Student: How does a small helical binder hold on to a surface that mixes oily side chains with lysines and exposed backbone? That is the problem at this site on a phosphohydrolase from Pseudomonadota.

The target sequence is: MQIIEDFPQLEAILADWKNTIGKDYNGYRHHLYRMINICFALHPCDEEQQRKVFIAAAFHDIGIWTDHTVDYIPPSIPPALHYLQEHGLQAWAEEISLMIREHHKVRAYTDPSYPLVEQFRQADLVDFSLGAVRFGLDKHFISELKRRFPNAGFHKNLAQLGGKWFLKHPLNPLPMMKW

The starting minibinder, 64 residues long, is: GIKELLMRILFLSIASFLLYLSNVDKDYEDNNDGDGADEKLDEIVDELLQTFFGKLFKWKDKYL

Tutor: It lays two helices against the site, so we can ask what chemistry suits each position along them. All structures and effects on binding here come from computation, not experiment.

Student: The first round is L to F at position 49, on the binder's second helix. The leucine rests on the target's L130 and H155. What happens?

Tutor: Predicted affinity is much higher, and the substitution is carried forward. Phenylalanine has the same partners, and its broad ring probably fills the space between them better. Nearby, binder D46 trades a hydrogen bond to target N151 for a salt bridge with target K146.

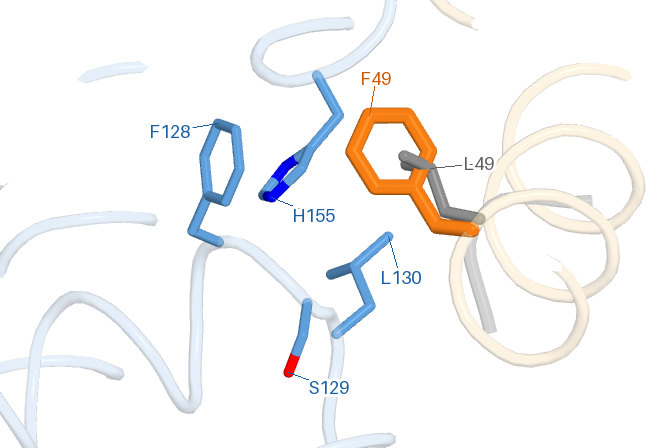
L to F at position 49, with the old side chain gray, the new one orange, and target F128, S129, L130 and H155 blue. The close-ups each come from a single predicted structure, whose polar contacts are dashed; some don't hold up in repeat predictions, and the text doesn't count them.

Student: On the same helix, what about F to V at position 57, where the ring meets target L125 and V133?

Tutor: Predicted binding is weaker, so phenylalanine stays. Valine only grazes V133 and loses L125, apparently too short to cover this nonpolar patch.

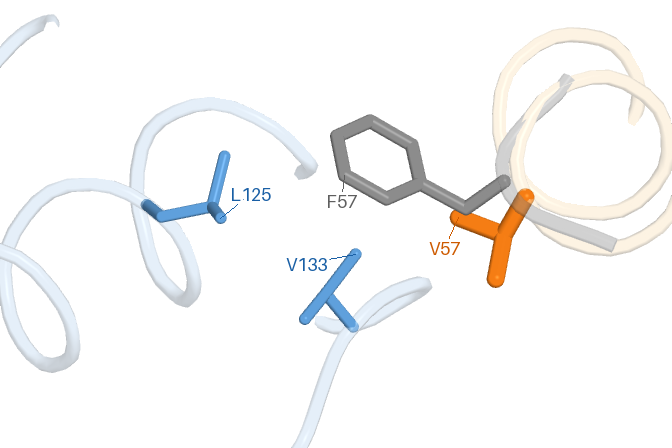
F to V at position 57, beside target L125 and V133.

Student: In the first helix, binder L18 lies against target A159 and G162. How does L to G at position 18 fare?

Tutor: It is expected to be a far weaker binder and is dropped. Glycine hardly reaches A159. Such small target residues probably leave a hollow that the binder must fill, and glycine may also destabilize the helix.

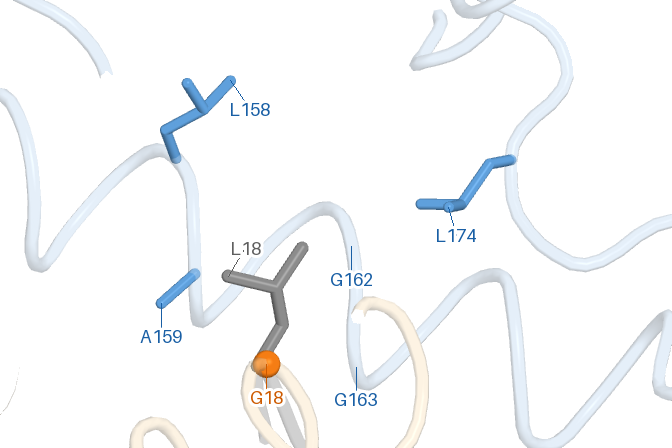
L to G at position 18, with target L158, A159, G162, G163 and L174.

Student: And M to K at position 7, where methionine leans on the target's W179?

Tutor: Predicted affinity is about the same, and methionine is retained. Lysine also lies against the tryptophan, presumably using the hydrocarbon stretch of its side chain.

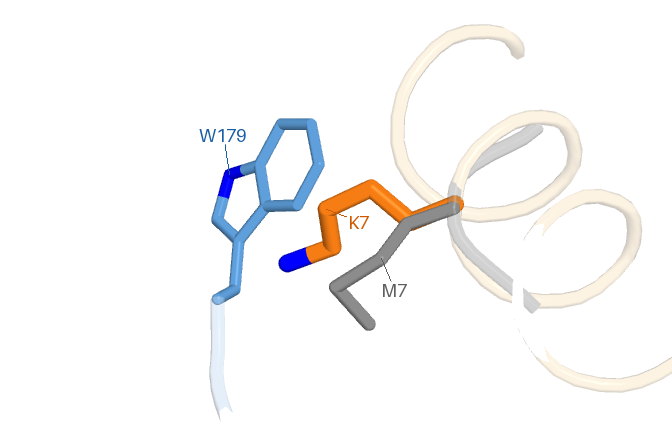
M to K at position 7, next to target W179.

Student: Binder D42 touches target N151 and hydrogen bonds to the backbone of A152 and G153 in the same loop. What does D to T at position 42 do?

Tutor: It underperforms the best design so far in silico, so aspartate remains. Threonine merely brushes target G153 and K156, and the backbone bonds disappear, as does binder D46's salt bridge. A carboxylate likely suits this loop because it readily accepts hydrogen bonds from backbone amides.

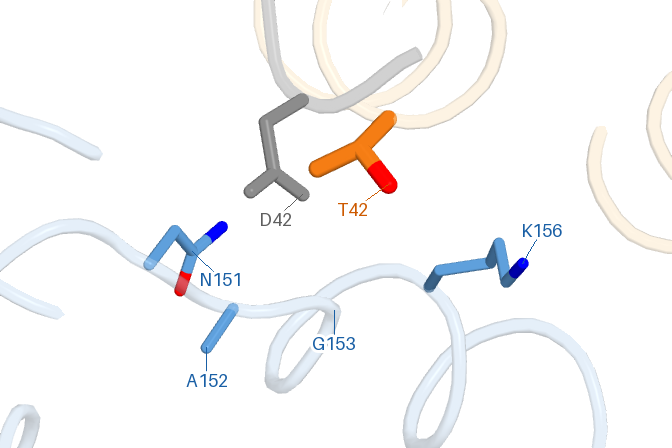
D to T at position 42, with target N151, A152, G153 and K156.

Student: Then take D to E at position 46. The aspartate contacts target L130 and pairs with target K146.

Tutor: Predicted binding is essentially unchanged, and aspartate is kept. Glutamate holds on to L130 but swaps the salt bridge for a hydrogen bond to target N151, which seems an even exchange.

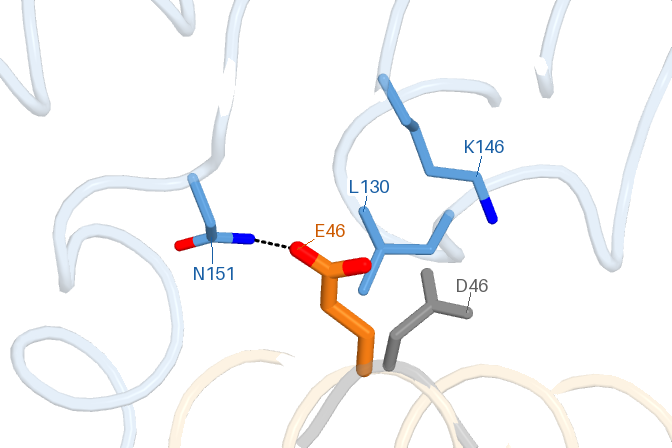
D to E at position 46, among target L130, K146 and N151.

Student: What about L to F at position 10, in the first helix? That leucine has no consistent contact with the target.

Tutor: This is predicted to be helpful and joins the best design so far. The ring reaches target V106 and W179, plausibly burying nonpolar surface that leucine leaves open. Binder F11 also gains contact with target W179, and binder F57 with target V106.

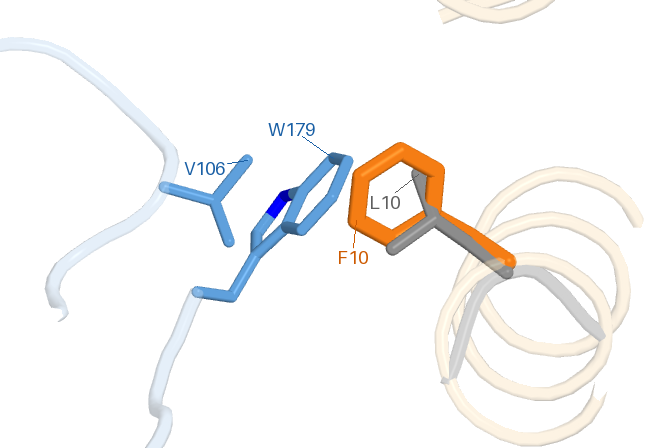
L to F at position 10, with target V106 and W179.

Student: Binder A15 now sits against target F166 and P173. What follows from A to W at position 15?

Tutor: Predicted affinity is much lower, so alanine stays. Tryptophan touches the same residues, but binder F11, L12 and L18 lose their respective contacts with target K178, F166 and G162. That suggests a tight spot where a bulky ring pushes the helix out of place.

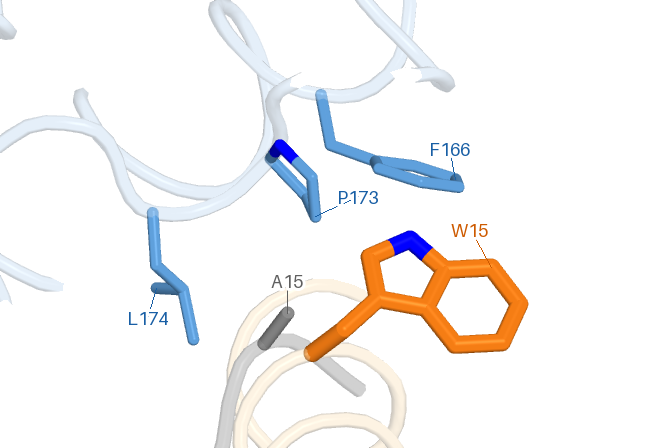
A to W at position 15, facing target F166, P173 and L174.

Student: Late in the second helix, binder K60 lies on target V106 and W179. How about K to M at position 60?

Tutor: The two perform alike in silico, and lysine is retained. Methionine keeps W179 and meets target R107 in place of V106, so the positive charge appears dispensable.

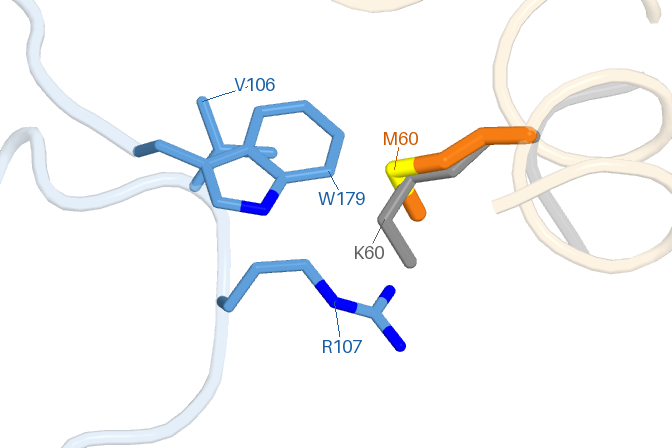
K to M at position 60, near target V106, R107 and W179.

Student: Next is D to A at position 25, in the first helix. The aspartate rests against target K156 and hydrogen bonds to target Q160.

Tutor: The variant is expected to be a stronger binder, and alanine is carried forward. It keeps the K156 contact and loses the hydrogen bond, so contacts alone don't explain the gain. Alanine may stabilize the helix, or avoid the cost of partly burying a charge.

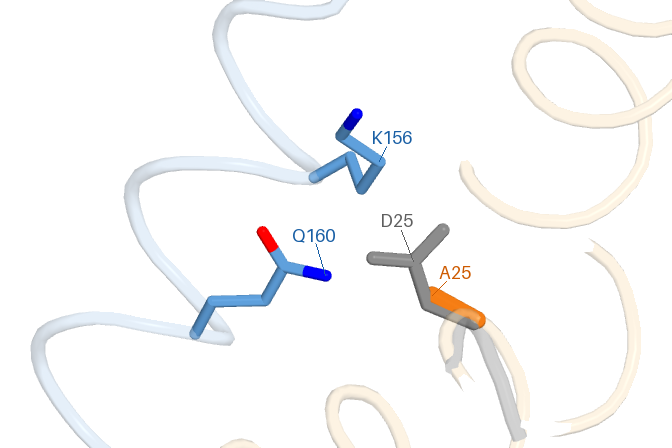
D to A at position 25, beside target K156 and Q160.

Student: Binder G54, in the second helix, only skims target A132. What comes of G to V at position 54?

Tutor: Predicted affinity holds level, so glycine remains. Valine makes fuller contact with A132, while binder F57 loses target V106, and the two changes may cancel.

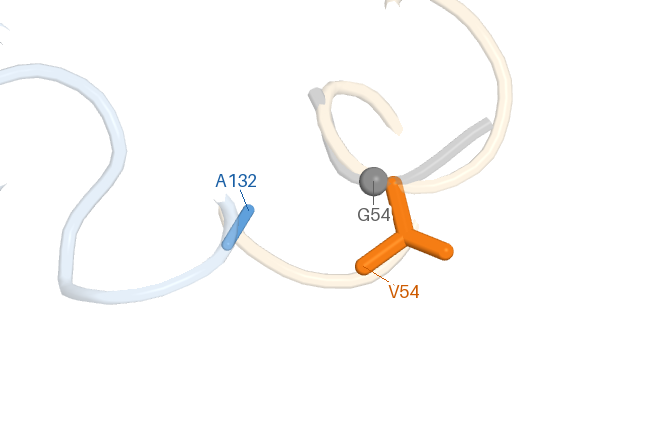
G to V at position 54, next to target A132.

Student: And F to H at position 57? The phenylalanine now touches target V106, L125 and V133.

Tutor: It is predicted to be harmless, though it brings no gain and is not adopted. Histidine retains only V133, so the contacts don't account well for this tolerance. Perhaps a flat ring covers that residue in a way valine cannot.

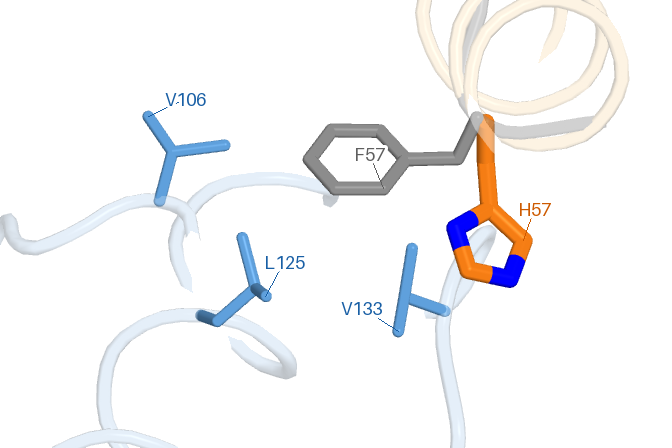
F to H at position 57, with target L125 and V133.

Student: Back on the first helix, binder L21 meets target A159. What does L to M at position 21 give?

Tutor: There is no real change in predicted binding, and leucine stays. Methionine scarcely touches A159, which suggests that close packing from this position contributes little.

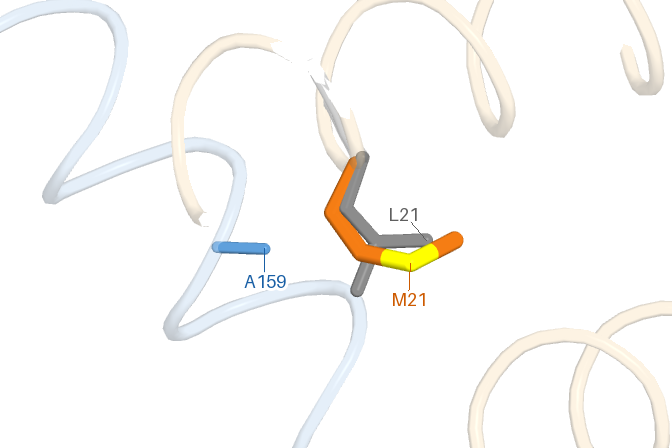
L to M at position 21, near target A159.

Student: How about A to V at position 25, where alanine contacts target K156?

Tutor: Predicted affinity is similar, so alanine is kept. Valine touches both K156 and Q160 on the target. Since it favors helices less than alanine yet does as well, removing the aspartate may be what matters here.

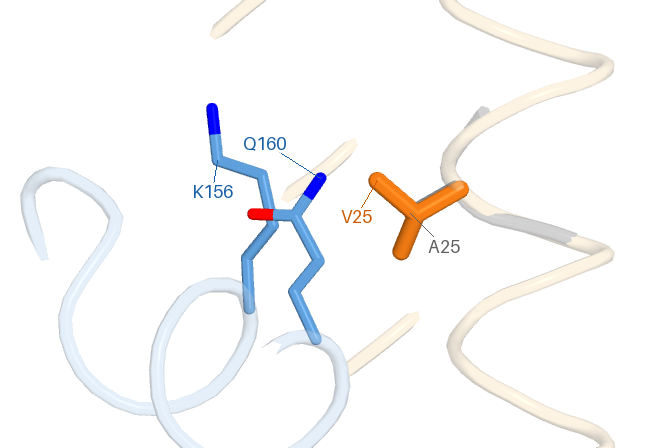
A to V at position 25, with target K156 and Q160.

Student: What about G to S at position 54, again starting from glycine's faint contact with target A132?

Tutor: The substitution is neutral in silico and is left out. Serine is just as marginal against A132. With glycine, valine and serine all comparable, this position seems to bear little load.

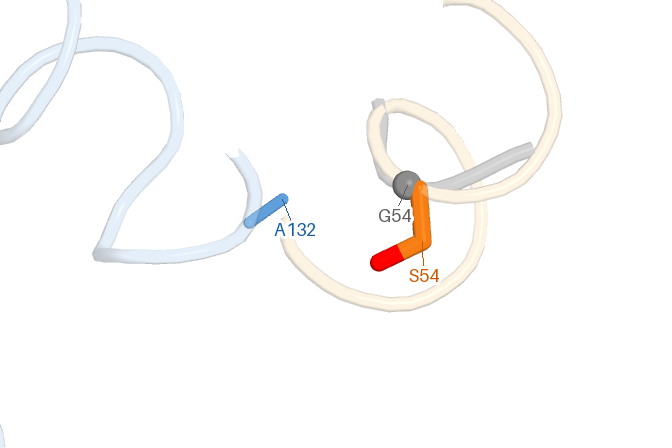
G to S at position 54, beside target A132.

Student: And M to L at position 7, replacing the methionine on target W179?

Tutor: It is expected to bind about equally well, and methionine remains. Leucine reaches W179 too, so the tryptophan seems content with various side chains that offer some hydrocarbon surface.

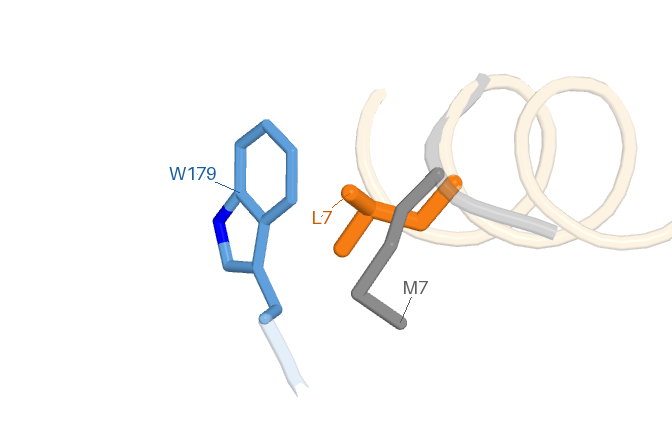
M to L at position 7, with target W179.

Student: Binder Q50, in the second helix, lies against target L130. What happens with Q to Y at position 50?

Tutor: Predicted binding hardly moves, so glutamine is retained. Tyrosine shifts to target G131 and A132 and hydrogen bonds to target R134. These new contacts may only make up for leaving L130.

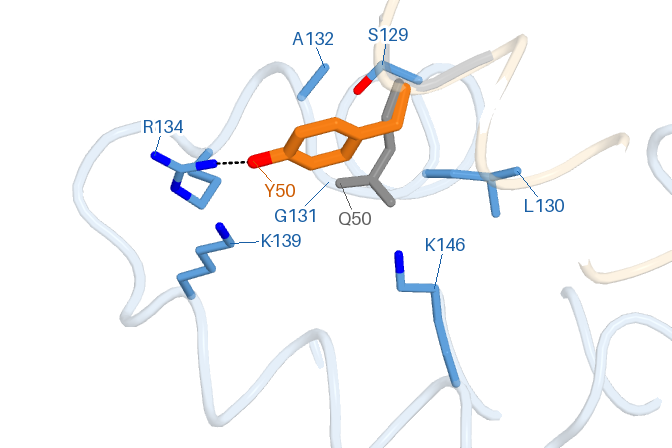
Q to Y at position 50, with target residues including L130, G131, A132 and R134.

Student: And Q to S at position 50, from that same contact with target L130?

Tutor: It matches the best design so far in silico and is not taken up. Serine lightly brushes target S129, L130 and A132, while binder F49 picks up target F128. Side chain size appears to matter little at position 50.

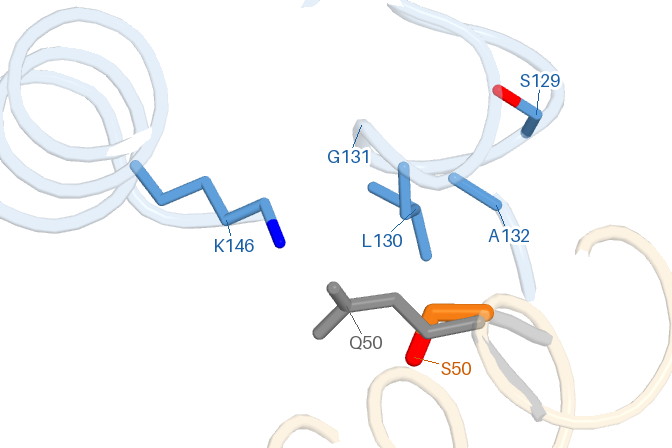
Q to S at position 50, near target S129, L130, G131, A132 and K146.

Student: Which design comes out best overall?

Tutor: The one combining L to F at position 49, L to F at position 10 and D to A at position 25. Its predicted affinity is far higher than that of the start, and its interface is modelled with confidence.

Its sequence is: GIKELLMRIFFLSIASFLLYLSNVAKDYEDNNDGDGADEKLDEIVDELFQTFFGKLFKWKDKYL

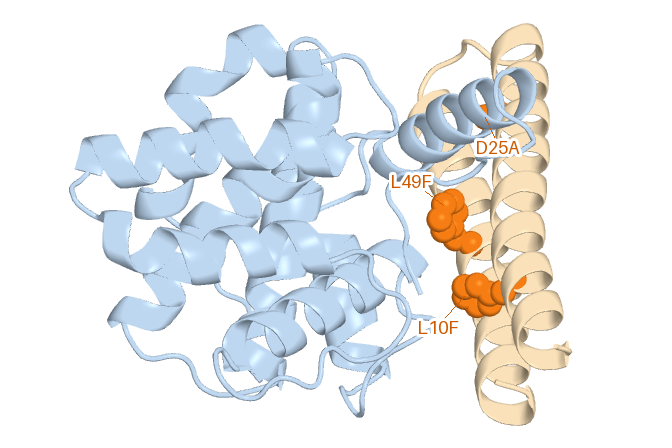
The whole final complex, with the target pale blue, the binder pale orange, and the side chains that differ from the start as orange spheres.

Student: So what does this target want from a binder?

Tutor: The predictions favor nonpolar side chains sized to the space available. Phenylalanine is preferred to leucine at binder position 49, against target L130 and H155, and at position 10, against target V106 and W179. Position 57 does well with a ring, either phenylalanine or histidine. Position 18 calls for leucine's bulk over target A159 and G162, whereas position 15 suits a small alanine against target F166 and P173.

Charge depends on its surroundings. Aspartate is favored at binder position 42, where it bonds to the target's loop backbone, but alanine or valine does better at position 25, even beside a target lysine. Binder positions 7, 21, 46, 50, 54 and 60 tolerate the substitutions tried without predicted gain. The predictions argue most strongly against glycine at position 18 and tryptophan at 15, and also against valine at 57 and threonine at 42.